The starting design is a nanobody (VHH) directed against NADH dehydrogenase [ubiquinone] 1 alpha subcomplex assembly factor 3 from Polymorphobacter arshaanensis. Every structure and outcome described here is computed, and none has been measured.

Target sequence: MRPKTRRAANASRRVPNALRRASSRMLKFEPQHTDALLVEGYAGRGFVVGGNVWPEGVLVSARAVWALTALDCDAFTALETAEPAIELVLIGTGSTMQRPDLALLKALQAKGWATEFMDSRAAARTYNVLVNEGRHVAAGLLAT

Starting nanobody: EVQLVESGGGLVQAGGSLRLSCVASGIGANLYLMAWYRQPPGNERDWVATILGELIFYADSVKGRFTVSRDNAKNTLYLQMNSLEPEDTATYYCWDTSNDIWGQGTLVTVSS

In silico complex, binder last:
């Protein structure tokens, strides 16, 4: 699933604050050694993945990206068919770390996934490190 | 405001061991999400290990030889390096991945 909204496409043509931050930090520590989808930078409160801007949030794995607007169990169902199977789901809780609903954490863990939560930009950095090293990680990132 | 200071580097013969320390200080410092990287002379920084809560991930090249641990009371991250090889020669950095802060690095030289 690769939705492209009119707002997201238009936002990607500007150079928002997230791209400046990515070029100063993420680019230095994210060598392109794989074909995996990475969080390439930030755009406003959103993220740049696959050359597109995701202004409200994103669910990303090595091979696929989806819009994500809320942290609920339904937001992660697309990961159930991932090949290879996901071993870890990083949960980005927005601009600050906040504990997700316990029901969400239990539901994701019941699918056999380890879960960890942190603010969304920390999750993006961690996702890039691990997926770039071949780990089967997904990140669900709320907008900051 | 977060500061990281690595120490423990030095010259060691192949087969030897060293333990590196990374002391975190300042407002917002914690050891929940940390990483070790190394930069061999003339090369880019390479990932060594990540600690994320109770999870620890290692690069294949160091798995079984290096161990990450932390002492939350001392706000210190450790890298225990055993069976060192000349290819392990590098400046080792700790990275607070949560706050995106790097330490200054500590040099490890492994002689053959």
């Amino acid at each position: 699933m690769r939705p492209k909204t009119r707002r997201a496409a238009n936002a990607s043509r500007r150079v928002p604050n997230a791209l400046r931050r990515a070029s100063s930090r993420m680019l230095k520590f994210e060598p392109q050694h794989t074909d995996a989808l990475l969080v390439e930078g930030y755009a406003g409160r959103g993220f740049v993945v696959g050359g597109n801007v995701w202004p409200e949030g994103v669910l990303v794995s090595a091979r696929a990206v989806w819009a994500l607007t809320a942290l609920d169990c339904d937001a992660f169902t697309a990961l159930e068919t991932a090949e290879p199977a996901i071993e870890l789901v990083l949960i980005g809780t927005g601009s600050t770390m906040q504990r997700p609903d316990l029901a969400l954490l239990k539901a994701l863990q019941a699918k056999g996934w380890a879960t960890e939560f942190m603010d969304s930009r920390a999750a993006a950095r961690t996702y890039n490190v691990l997926v770039n090293e071949g780990r089967h990680v997904a990140a669900g990132l709320l907008a900051t | 405001e977060v500061q990281l200071v690595e120490s423990g580097g030095g010259l060691v013969q192949a087969g030897g061991s060293l333990r590196l320390s990374c002391v975190a200080s300042g407002i917002g410092a914690n050891l929940y999400l940390m990483a070790w990287y190394r930069q061999p002379p003339g090369n880019e920084r390479d990932w060594v290990a990540t600690i994320l809560g109770e999870l620890i991930f290692y690069a294949d090249s160091v798995k079984g030889r290096f161990t990450v641990s932390r002492d939350n009371a001392k706000n210190t991250l450790y890298l225990q390096m055993n069976s060192l090889e000349p290819e392990d020669t590098a400046t080792y950095y700790c990275w607070d991945t949560s706050n995106d802060i790097w330490g200054q690095g500590t040099l490890v030289t492994v002689s053959s």

Residues are numbered sequentially along each chain, without an antibody numbering scheme. The binder lies across a strand and a neighbouring helix of the target. On the strand side, CDR1 residue Y32 hydrogen-bonds to target E116, while L52 and L55 of CDR2 rest against target E116, M118 and L88. Binder F57 meets target L130 and R135, and framework residue W47 covers helix residues V129 and E133. In CDR3, W95, T97, S98 and D100 gather around target R125, and D100 also forms a salt bridge with target R25.

Each trial modifies the parent, the best design up to that point, and is judged against it. All substitutions are in the binder.

## Trial 1: Y32W

Y32W enlarges the CDR1 aromatic residue that hydrogen-bonds to target E116. The variant is predicted to bind about as well as the parent, which is kept. The pose shifts, and W32 only grazes E116. The larger ring or the repositioning may make up for the lost bond.

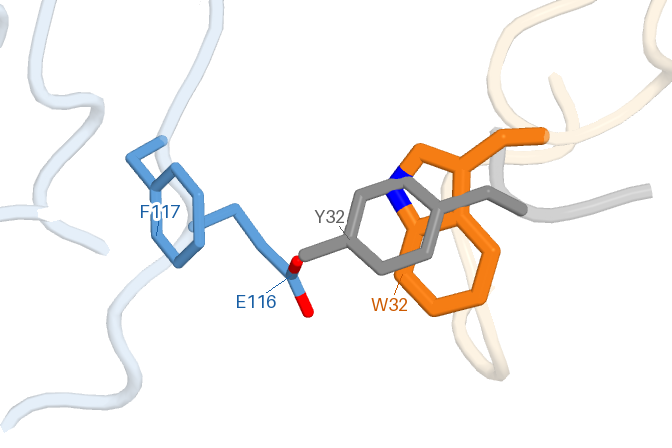
Y32W beside target E116 and F117, with the old side chain gray, the new one orange and target residues blue, as in all close-ups. Dashes in these pictures mark polar contacts in a single prediction; the text counts only contacts that most of the models share.

## Trial 2: D100P

D100P replaces the CDR3 aspartate that pairs with target R25 and lies against R125. The predicted effect on binding is strongly negative, and the parent stays. The variant cannot be placed reliably on the target. Proline removes a negative charge between two arginines and restricts the backbone, and either change could be responsible.

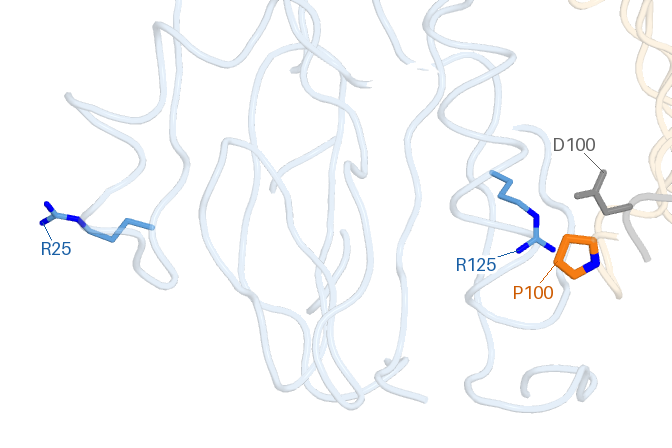
D100P with target R25 and R125.

## Trial 3: F57H

F57H puts a smaller, more polar ring at the CDR2 position touching target L130 and R135. Predicted affinity is severely compromised, and the substitution is dropped. No dependable binding arrangement emerges. Histidine is probably a poor partner for a surface formed by a leucine and the hydrocarbon stem of an arginine.

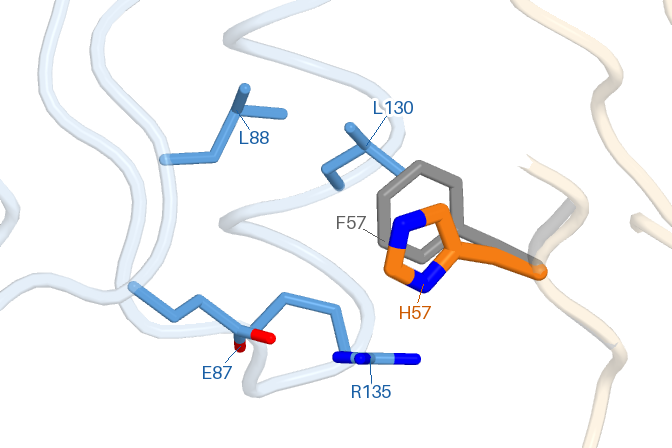
F57H laid onto the parent's pose, with target E87, L88, L130 and R135.

## Trial 4: L33I+D100E

L33I+D100E alters a CDR1 leucine in light contact with target M118, A122 and T126, and lengthens the acid that meets target R25 and R125. The pair is predicted to be highly unfavorable for binding and is discarded. The variant's placement is uncertain. Isoleucine branches closer to the backbone and glutamate moves the charge outward, but the loss cannot be assigned to either one.

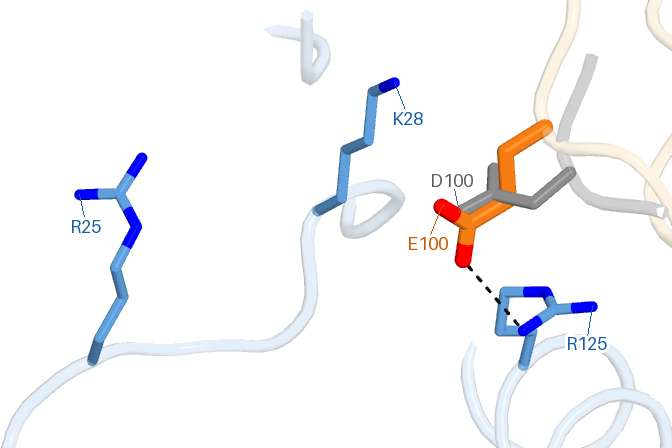
D100E, from L33I+D100E, with target R25, K28 and R125.

## Trial 5: L55D

L55D introduces an acid where CDR2 leans on target L88 and E116. It is expected to make the binder far less potent, so the parent is retained. The prediction settles on no reliable complex. Aspartate gives up nonpolar contact with L88 and would bring a negative charge near E116, both plausible costs.

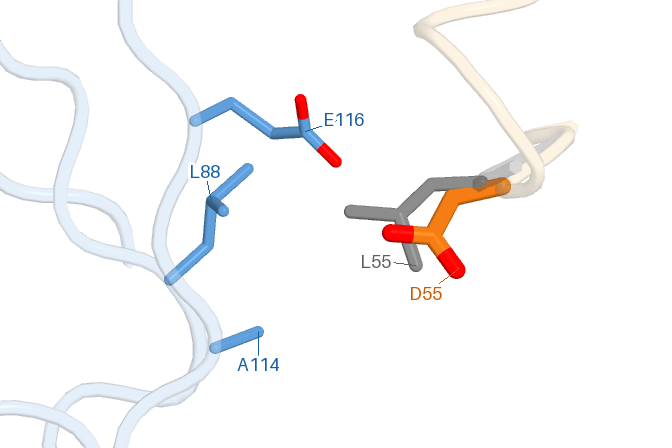
L55D laid onto the parent's pose, with target L88, A114 and E116.

## Trial 6: S98A

S98A removes the hydroxyl from a CDR3 residue whose contact with target R125 is a backbone hydrogen bond. The predicted effect on binding is strongly positive, and this variant becomes the parent.

A98 keeps the backbone bond. Elsewhere, binder Y58 gains a backbone hydrogen bond to target R135, although binder K63 also brings a like charge close to that arginine. The serine hydroxyl appears unnecessary, and alanine may let the loop settle more easily, but the local contacts do not explain so large a gain.

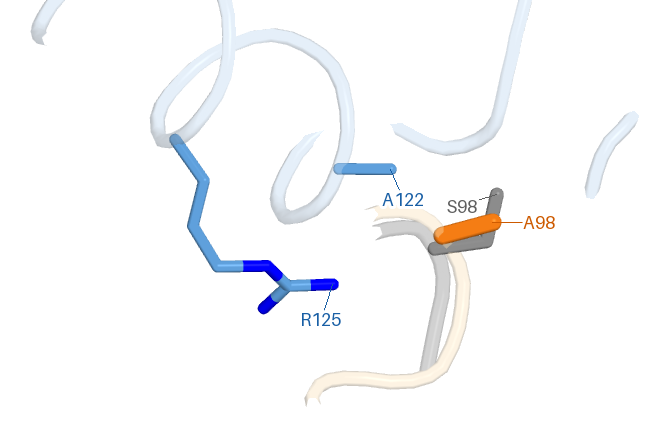
S98A with target A122 and R125.

## Trial 7: L55H

L55H replaces a leucine that, in the new parent, rests against target L88. Predicted affinity falls sharply, and the parent is unchanged. H55 lies against target E116 and hydrogen-bonds to it, but leaves L88. In this setting, the new polar contact apparently does not repay the lost nonpolar one.

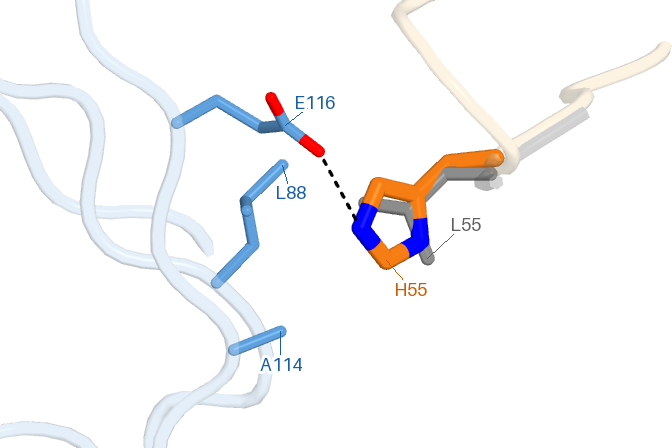
L55H with target L88, A114 and E116.

## Trial 8: G53S+L55H

G53S+L55H combines the same replacement of the leucine touching target L88 with a serine at a CDR2 glycine that has no steady target contact. The computed result is unfavorable for binding, and neither substitution is carried forward. H55 again contacts and hydrogen-bonds to target E116, which S53 just brushes. The loss is smaller than with L55H alone, suggesting that serine partly helps the loop accommodate histidine.

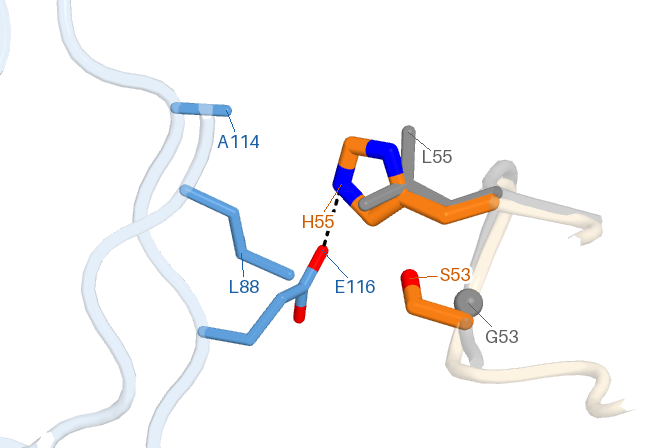
G53S+L55H with target L88, A114 and E116.

## Trial 9: L55A

L55A cuts the side chain that reaches target L88 down to a methyl group. The modelled binder is much less potent than the parent and is set aside. It has no well-defined position on the target. Because alanine adds no charge, the result suggests that losing the leucine's contact is costly in itself.

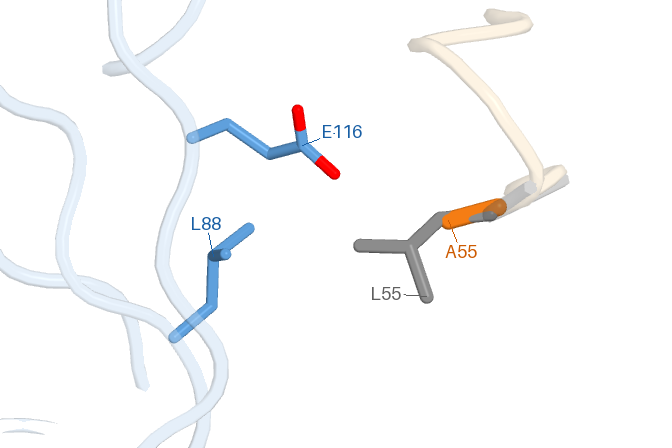
L55A with target L88 and E116.

## Trial 10: Y32F

Y32F removes the hydroxyl from the tyrosine that hydrogen-bonds to target E116. The predicted effect on binding is negative, so tyrosine stays. F32 makes only glancing contact with E116. The bond probably helps in this pose, and phenylalanine lacks the extra bulk that may have compensated with tryptophan.

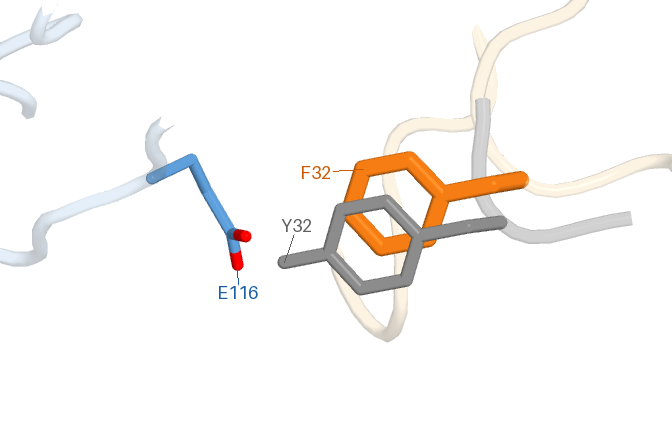
Y32F with target E116.

## Trial 11: L33P+L55H

L33P+L55H changes the CDR1 leucine that skims target M118, A122 and T126, along with the CDR2 leucine against target L88. Predicted affinity is improved, and the pair is carried into a new parent.

The pose shifts. P33 sits against target M118, while H55 contacts target A114 and E116 and hydrogen-bonds to the latter. Binder Y32 gains contact with target M97 and E116, plus a hydrogen bond to the backbone of F117, and binder L52 loses M118. Since L55H alone is strongly unfavorable in the same parent, proline makes the difference here, perhaps by shaping CDR1 for a pose that suits histidine. L33P is not tested alone, so whether it needs H55 is unknown.

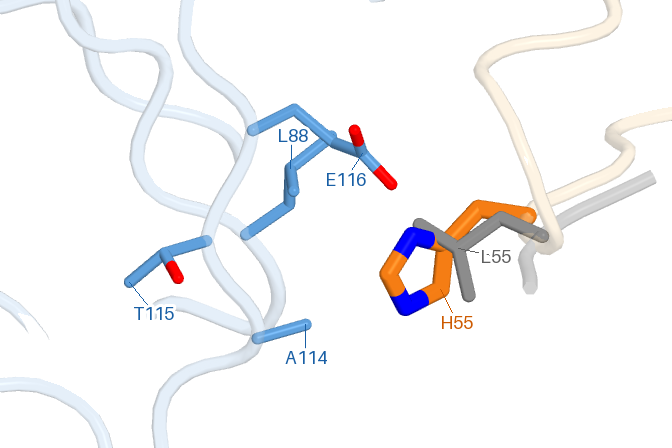
L55H, from L33P+L55H, with target L88, A114, T115 and E116.

## Trial 12: Y32G

Y32G removes a side chain that now touches target M97, E116 and M118 and hydrogen-bonds to E116 and the F117 backbone. The prediction for binding is unfavorable, and the parent is kept. G32 makes no lasting target contact, and the pose moves. The likely costs are the lost ring surface and hydrogen bonds, and possibly a more flexible CDR1.

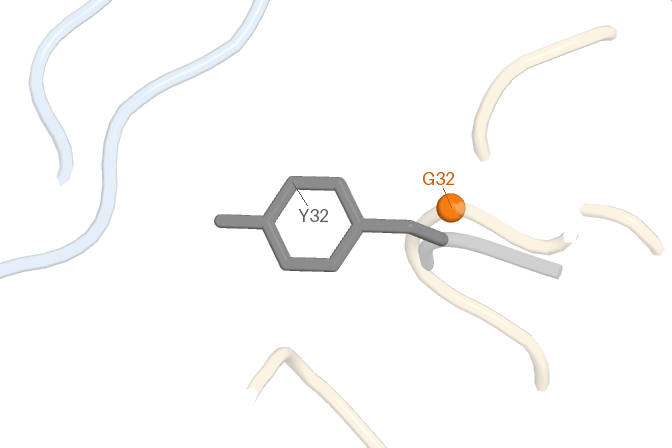
Y32G with the old binder laid onto the new pose, where no target residue is near enough to be drawn.

## Trial 13: F57Y

F57Y adds a hydroxyl to the ring now lying against target L88, L130 and R135. The variant is expected to be about as potent as the parent and does not replace it. Y57 keeps the same partners, while a shift in pose brings binder W47 onto target L130. Unlike histidine, tyrosine preserves the benzene ring, which probably explains why it is tolerated.

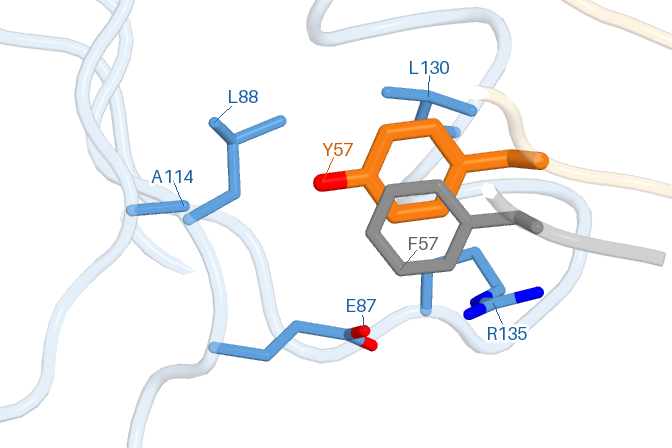
F57Y with target E87, L88, A114, L130 and R135.

## Trial 14: A59S

A59S adds a hydroxyl at a CDR2 position with no steady target contact. Its predicted effect on binding is roughly neutral, and alanine is retained. The pose shifts, but S59 also stays clear of sustained contact, consistent with a position that contributes little directly.

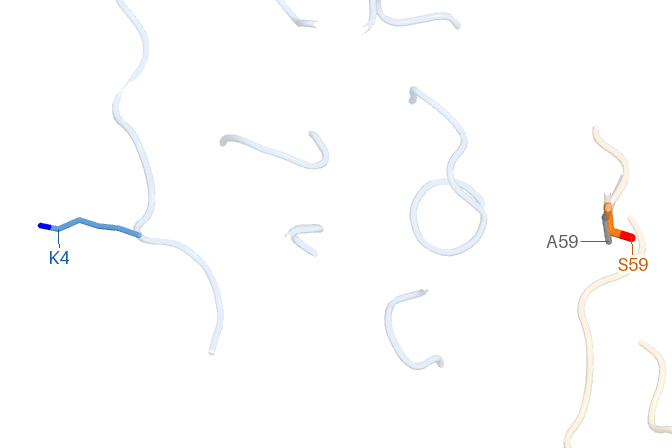
A59S with target K4.

## Trial 15: F57I

F57I exchanges the ring touching target L88, L130 and R135 for a branched aliphatic side chain. Predicted affinity improves, and the substitution is kept.

I57 retains L130 and R135 but releases L88. As the pose shifts, binder W47 gains contact with target L130 and R135, and binder G53 forms a backbone hydrogen bond to target E116. Binder Y32 loses its contact with E116 and its hydrogen bonds to E116 and F117. A compact hydrophobic residue may let the framework approach the helix more closely. Position 57 thus seems to need nonpolar character more than an aromatic ring.

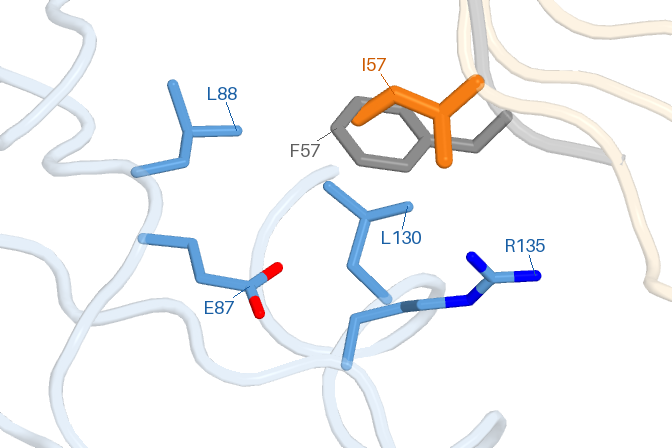
F57I with target E87, L88, L130 and R135.

## The resulting design

The best design overall carries L33P+L55H+F57I+S98A. It is predicted to bind far better than the starting nanobody, with a confidently modelled interface.

Final sequence: EVQLVESGGGLVQAGGSLRLSCVASGIGANLYPMAWYRQPPGNERDWVATILGEHIIYADSVKGRFTVSRDNAKNTLYLQMNSLEPEDTATYYCWDTANDIWGQGTLVTVSS

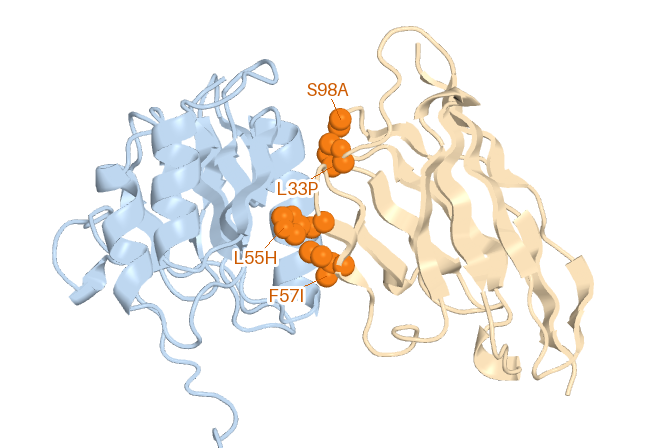
The final complex, with the target pale blue, the binder pale orange and side chains that differ from the start as orange spheres.

## What the target wants from a binder

The predictions favor nonpolar cover for the target helix and the adjacent R135. Binder W47 spans target V129, L130, E133 and R135, while T50 and I57 meet L130. Isoleucine is the preferred residue at 57, with phenylalanine and tyrosine workable. Target R135 also takes a backbone hydrogen bond from binder Y58 and a salt bridge from D60.

Along the strand, target E116 is held by backbone hydrogen bonds involving binder G53, E54 and H55, and by the histidine side chain. Histidine at 55 is favored only together with P33, which lies against target M118 and A122. Otherwise leucine is the best residue tried there. Position 32 favors tyrosine or, in the starting design, tryptophan, and the final Y32 rests on target M97 without its earlier hydrogen bonds.

Around target R125, the predictions favor W95, backbone hydrogen bonds from T97 and a small nonpolar A98, and retention of D100, although its salt bridge to target R25 is absent from the final interface. They argue against proline at 100, the L33I+D100E pair, histidine at 57, aspartate or alanine at 55, and glycine or phenylalanine at 32. Each preference is tied to the parent in which it is tested, since a substitution's predicted value can change with its neighbours.